Substitutions in an antibody Fv modelled against a BrnT family toxin

The target is a BrnT family toxin from Chloroflexota.

Target sequence: MFVPLLFRTEQPCILIDEECVGDELREQVIGMTEDWRVLRVIYTFREEVIRIISARTATPAERRAYEEA

Starting design: VH: QVQLVQSGAEVKKPGSSVKVSCKASGGSLSFHRISWVRQAPGQGLEWMGGIRPSRGTPNYAQKFQGRVTITADESTSTAYMELSSLRSEDTAVYYCARVHNKLYGIPLFHAGTLDIWGQGTTVTVSS VL: QSALTQPASVSASPGQSITISCTGTSSDVGYFKAVSWYQQHPGKAPKLLIFDASRRPSGVSHRFSGSKSGNTASLTISGLQAEDEADYYCSSFDRSRRVVFGTGTKVTVL

Backbone model:
Amino acid sequence: MFVPLLFRTEQPCILIDEECVGDELREQVIGMTEDWRVLRVIYTFREEVIRIISARTATPAERRAYEEA
Amino acid sequence: QVQLVQSGAEVKKPGSSVKVSCKASGGSLSFHRISWVRQAPGQGLEWMGGIRPSRGTPNYAQKFQGRVTITADESTSTAYMELSSLRSEDTAVYYCARVHNKLYGIPLFHAGTLDIWGQGTTVTVSS
Amino acid sequence: QSALTQPASVSASPGQSITISCTGTSSDVGYFKAVSWYQQHPGKAPKLLIFDASRRPSGVSHRFSGSKSGNTASLTISGLQAEDEADYYCSSFDRSRRVVFGTGTKVTVL
């Protein structure tokens, strides 16, 4: 599953963190889904595919950051 | 509107160090990286390094590795760049800039788009 | 870190259109790397004109447009005006989170 297909296309995602774990680059975004949920998603790019590592509902603080952005 | 305000101009002797500050006003640096870019007189833009203040781990251009130290204080929304062992060719205008963090559709591996720039800090290195 | 290649200068008369190229020298400047463009007038900080290859920030004239094909991005300025005389830089971002600037293009309005 690609991260862009998870989120509403008319709303931006907010890139909030990145790090390398070994040689794997991971990015963390906050975005709004098609069903109006605000999620925090960690993903990586591996073997030419974006792979979801985790996805969860944003905390109240993360949601506020998204809404204020 | 967020603005980046840098410390004032500096005149330095060869071999010394300079530390430039970059403070966000009208907003915070939460969820943004900060980059440092310099421009020698009549020359192009040269990226020096950057930091995500919330993470605290900087990255540097290879040319400056070992001479540049980039830090940030998230509580004051301030980033710092220190360049040591100054030489006359380090004479330049030094900019801080905020990295854009809004991603539209694909791609999710965005370029380091610099959406807000500080006013620049002139550093002159002369004997 | 290699710079992105731009022409050193481009000139045209008022009302004409110009295009500035920006070419990567590495095969890993691939499909996932976005390109941004900056305008810089003498003595001023750069200003963002284009991000994500073709998007304009609010407040940037529609006379500025951007595109990307393969390893080459292009900035087009249509309806050239005197105030467009400036230096223009492209930029991209590699997998190591390092920013790379183009060599810069001086635009002269004749």

All structures and effects on binding described here come from prediction, and none has been measured.

The first variant carries H:Leu103Tyr in CDR-H3 (H: and L: mark the binder's heavy and light chains, each numbered sequentially, and target residues have no prefix). The leucine rests against Cys13, in a target strand, and forms a backbone-to-backbone hydrogen bond with it. The variant comes out ahead in the prediction and becomes the working design. The tyrosine keeps the hydrogen bond and lies against Leu15 instead. Nearby, H:Ile106 gains Val3 and Tyr43 and H:Pro107 gains Leu15, although a few contacts elsewhere lapse. The larger ring may help seat the loop as a whole on this nonpolar surface.

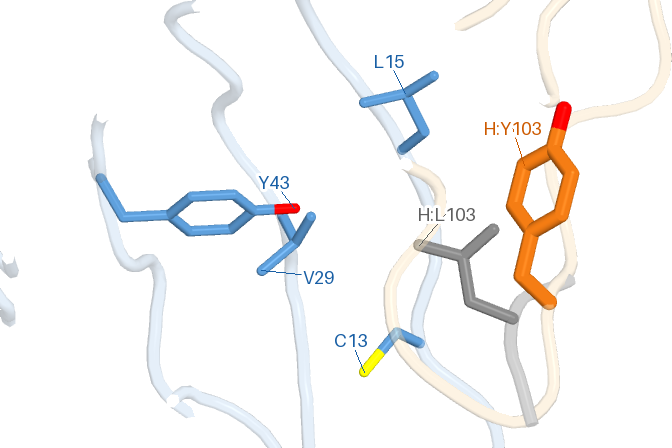
H:Leu103Tyr with target Cys13, Leu15, Val29 and Tyr43, showing the old side chain in gray, the new one in orange and the target residues in blue. Here and below, any dashes link polar atoms that lie close in one sampled model; the text counts only contacts that most of the models share.

L:Arg95Gly alters a CDR-L3 residue that only grazes Cys20. The prediction puts this variant about level with the working design, and the arginine stays. The glycine just brushes Leu25, while CDR-H3 gains some contacts and loses another. A side chain so weakly engaged probably has little to contribute.

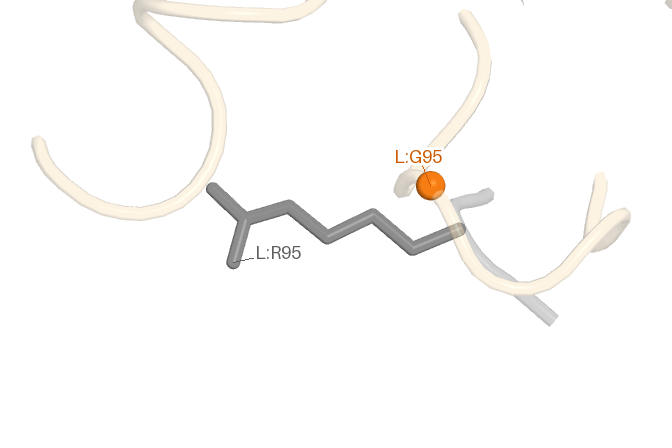
L:Arg95Gly, with no target residue near enough to be drawn.

H:Asn101Met changes a CDR-H3 residue that touches Ile14 and pairs its backbone with that of Leu15. This variant falls behind in the prediction and is dropped. The methionine preserves both interactions and adds packing against Leu15, so the contacts do not explain the result. One possibility is that a short polar side chain suits the exposed backbone of a strand better than a long nonpolar one.

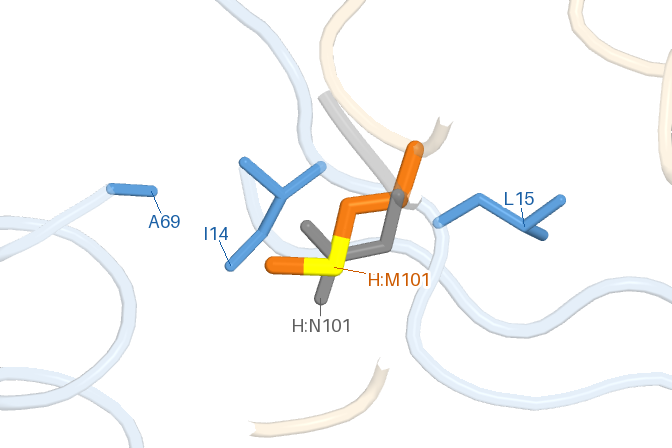
H:Asn101Met with target Ile14, Leu15 and Ala69.

In CDR-H1, H:Phe31Trp replaces a ring that lies against Ile16 on the strand and Glu62 and Ala65 on a helix. The prediction places the variant ahead, and it becomes the working design, now carrying both H:Trp31 and H:Tyr103. The tryptophan retains the old contacts and extends to Ile14, Ile30 and Tyr66. H:Asn101 also gains a further hydrogen bond to the Leu15 backbone. The broad indole ring probably fills the largely hydrophobic space between strands and helix more completely.

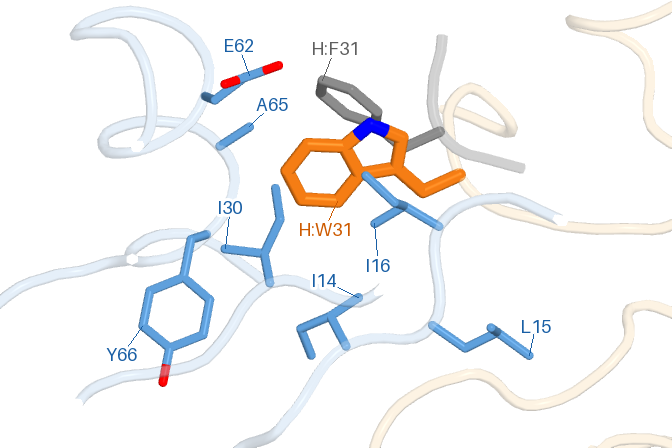
H:Phe31Trp with target Ile14, Leu15, Ile16, Ile30, Glu62, Ala65 and Tyr66.

H:Trp31Val puts a small branched residue where the indole spans Ile14, Ile16, Ile30, Glu62, Ala65 and Tyr66. It comes out far behind in the prediction, and the tryptophan is kept. The valine touches only Ile16, and the added H:Asn101 hydrogen bond and some light-chain contacts disappear. Hydrophobic character alone appears insufficient when the side chain cannot reach the helix.

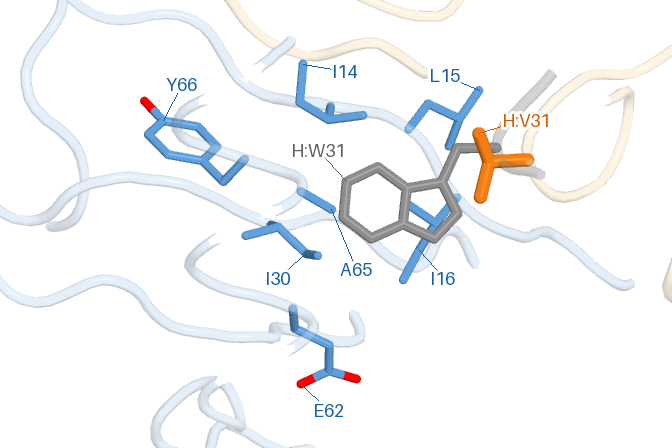
H:Trp31Val with target Ile14, Leu15, Ile16, Ile30, Glu62, Ala65 and Tyr66.

H:Tyr103Leu restores the starting residue at a position whose only steady contact in the working design is the backbone hydrogen bond to Cys13. In the prediction the variant trails by a wide margin, so the tyrosine remains. The leucine keeps that bond and even lies against Leu15, which means that its own contacts do not account for the decline. Elsewhere, H:Trp31 loses Ile14 and Tyr66, and H:Asn101 loses its added hydrogen bond. The tyrosine may therefore act indirectly, supporting a pose in which other residues fit well.

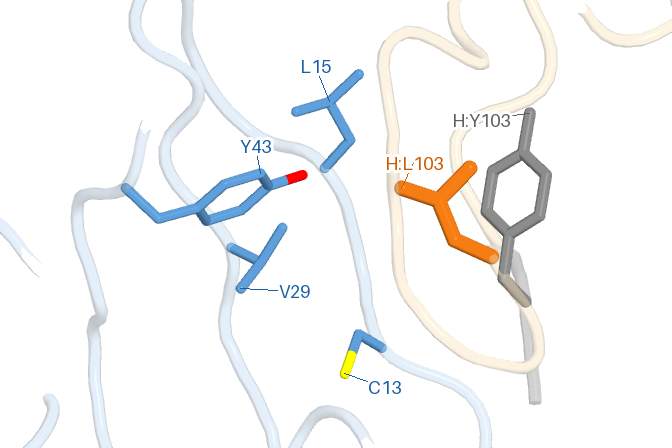
H:Tyr103Leu with target Cys13, Leu15, Val29 and Tyr43.

H:Arg52His lies in CDR-H2, where the arginine hydrogen-bonds to the Ile16 backbone, rests against Asp17 and forms salt bridges with Asp17 and Glu18. The prediction leaves this variant far behind, and it is not adopted. The histidine maintains the hydrogen bond and the packing but forms neither salt bridge. Being shorter and mostly uncharged at neutral pH, it is probably a poor partner for this acidic stretch.

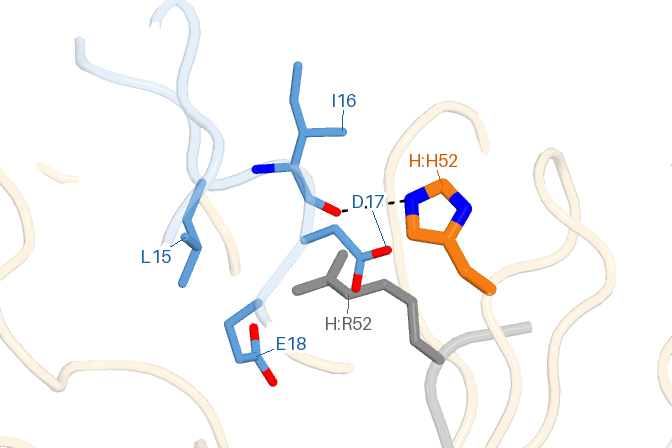
H:Arg52His with target Leu15, Ile16, Asp17 and Glu18.

In CDR-L1, L:Tyr31Ser removes a ring that leans on Phe45. The predicted outcome is essentially unchanged, and the working design stands. The serine has no lasting contact with the target, and L:Arg97 loses its salt bridge to Glu27. The aromatic contact may be dispensable because H:Leu108 and H:Phe109 also cover Phe45.

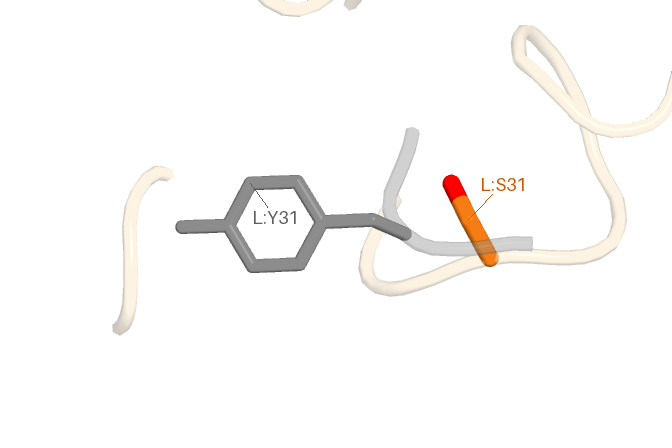
L:Tyr31Ser, with the old binder superimposed on the new pose and no target residue near enough to be drawn.

L:Tyr31Pro replaces the same Phe45-facing tyrosine with a residue that constrains the backbone. This variant finishes roughly even in the prediction and is not carried forward. Like the serine, the proline holds no consistent target contact, and the same salt bridge is lost. Tolerance of such different residues suggests that the position is peripheral.

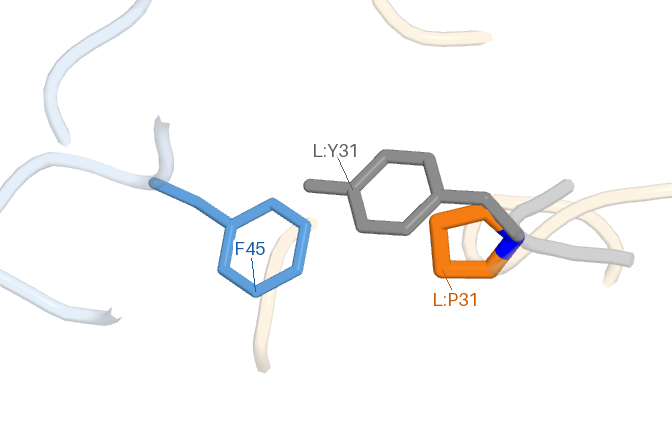
L:Tyr31Pro with target Phe45.

H:Arg55Ser changes a CDR-H2 arginine that lies against Asp17 and Glu19 and forms salt bridges with both. The variant comes out neither clearly ahead nor behind in the prediction, and the arginine is retained. The serine only skims Asp17, and the salt bridges are gone. These ion pairs may be exposed to water and worth little, particularly while H:Arg52 still engages the acidic stretch. The added H:Asn101 hydrogen bond is lost here too, so its loss alone is unlikely to explain the declines in other variants.

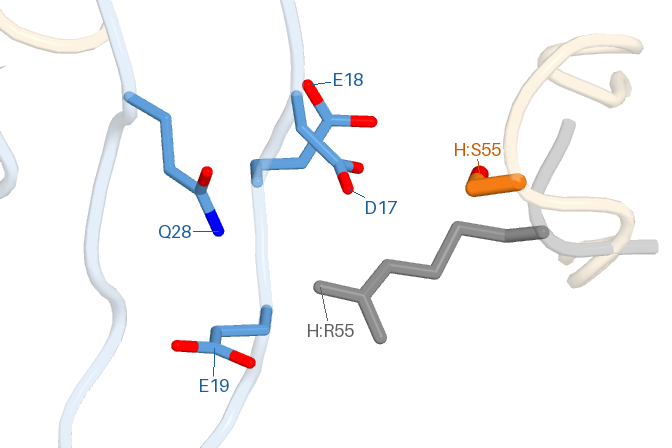
H:Arg55Ser with target Asp17, Glu18, Glu19 and Gln28.

H:Phe109Pro alters a CDR-H3 residue that sits across two target strands, touching Leu25, Arg26 and Glu27 on one and Tyr43, Thr44 and Phe45 on the other. Its backbone also hydrogen-bonds to Glu27. The prediction puts the variant behind, and the phenylalanine stays. The proline makes only a glancing contact with Glu27, and the neighboring H:Leu108 loses Phe45. Proline lacks both the aromatic surface and a backbone NH, and it may also bend the loop, so these possible causes cannot be separated.

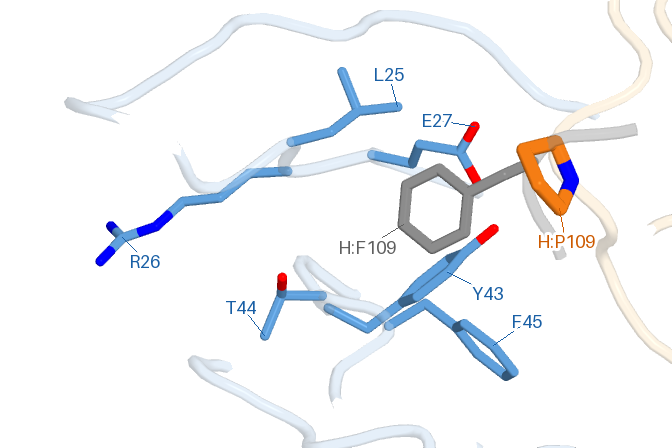
H:Phe109Pro with target Leu25, Arg26, Glu27, Tyr43, Thr44 and Phe45.

H:Tyr104Val replaces a CDR-H3 ring lying along Glu10, Gln11 and Pro12 in a target loop. It comes out behind in the prediction and is set aside. The valine merely grazes Thr9, and H:Lys102 loses its contact with Ile14. Aromatic rings stack well against proline and flat stretches of backbone, which valine is probably too short to cover.

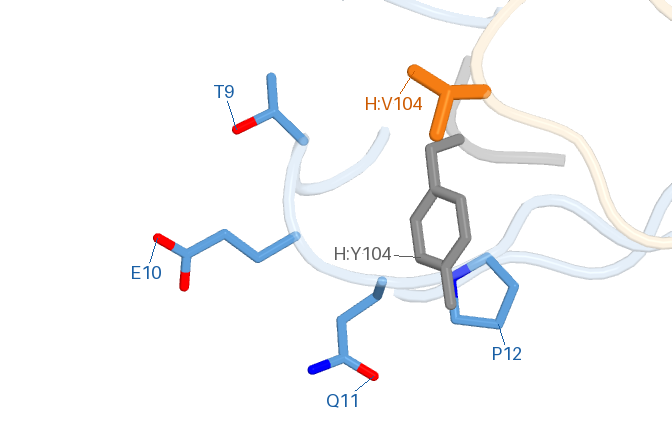
H:Tyr104Val with target Thr9, Glu10, Gln11 and Pro12.

H:Tyr104Thr places a small hydroxyl-bearing residue at the same site beside Glu10, Gln11 and Pro12. This variant also trails in the prediction, leaving the working design as it is. The threonine likewise only brushes Thr9, and H:Lys102 again loses Ile14. Since polar and nonpolar residues of similar shape fare alike, the size and flat face of the tyrosine seem to matter more than simply having a hydroxyl.

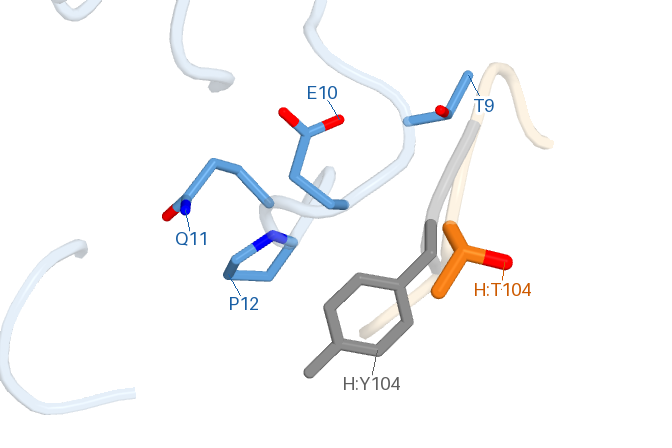
H:Tyr104Thr with target Thr9, Glu10, Gln11 and Pro12.

H:Trp31Met introduces a flexible chain where the tryptophan bridges Ile14, Ile16 and Ile30 to Glu62, Ala65 and Tyr66 on the helix. The working design stays ahead in the prediction and is retained. The methionine reaches Ile16 and Ala65 but none of the others. It appears long enough to meet the helix, which may be why it costs less than valine, but too narrow to fill the site.

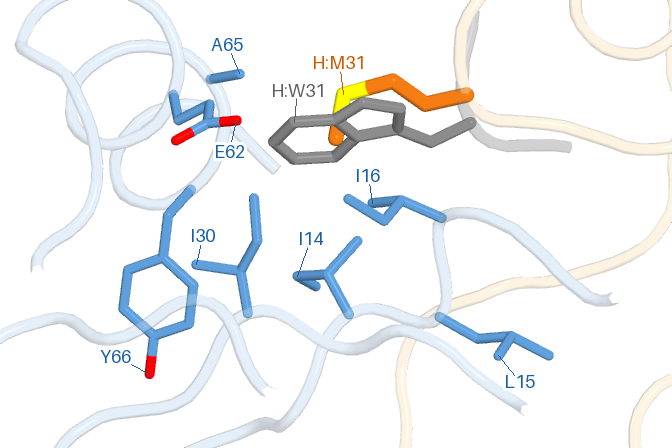
H:Trp31Met with target Ile14, Leu15, Ile16, Ile30, Glu62, Ala65 and Tyr66.

H:Trp31Tyr puts a different aromatic residue into that same space between the strands and the helix. The variant lands behind in the prediction and is not kept. The tyrosine touches only Ile16 and Ala65, as the methionine does. Together with the phenylalanine comparison, this suggests that the site favors the breadth of the fused indole over a single aromatic ring.

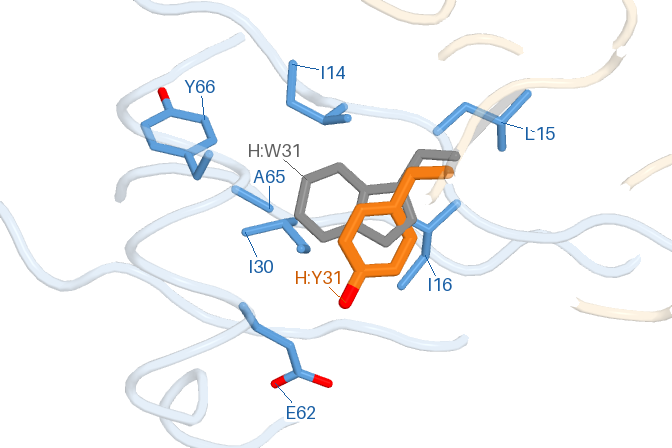
H:Trp31Tyr with target Ile14, Leu15, Ile16, Ile30, Glu62, Ala65 and Tyr66.

The best design overall carries H:Leu103Tyr and H:Phe31Trp. It comes out far ahead of the starting design in the prediction, and its interface is modelled with moderate confidence.

Final design: VH: QVQLVQSGAEVKKPGSSVKVSCKASGGSLSWHRISWVRQAPGQGLEWMGGIRPSRGTPNYAQKFQGRVTITADESTSTAYMELSSLRSEDTAVYYCARVHNKYYGIPLFHAGTLDIWGQGTTVTVSS VL: QSALTQPASVSASPGQSITISCTGTSSDVGYFKAVSWYQQHPGKAPKLLIFDASRRPSGVSHRFSGSKSGNTASLTISGLQAEDEADYYCSSFDRSRRVVFGTGTKVTVL

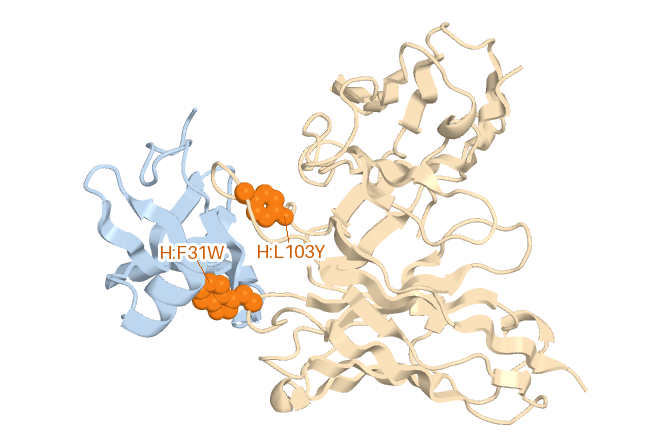
The whole final complex, with the target in pale blue, the binder in pale orange and the side chains that differ from the start as orange spheres.

For this target, the predictions favor an interface carried mainly by the heavy chain, with CDR-H3 pairing its backbone with Cys13 and Leu15. They favor tryptophan at H:31 to fill the space between Ile14, Ile16, Ile30 and the helix, and arginine at H:52 to pair with Asp17 and Glu18. Within CDR-H3, they prefer asparagine to methionine at position 101, tyrosine to leucine at 103, tyrosine against the Glu10 to Pro12 loop at 104, and phenylalanine to proline across the strands at 109. H:55, L:31 and L:95 tolerate the substitutions tried, with no clear predicted gain. The changes to avoid, according to the predictions, are smaller side chains at the heavy-chain aromatic positions, loss of the long positive side chain at H:52, and a long nonpolar residue at H:101.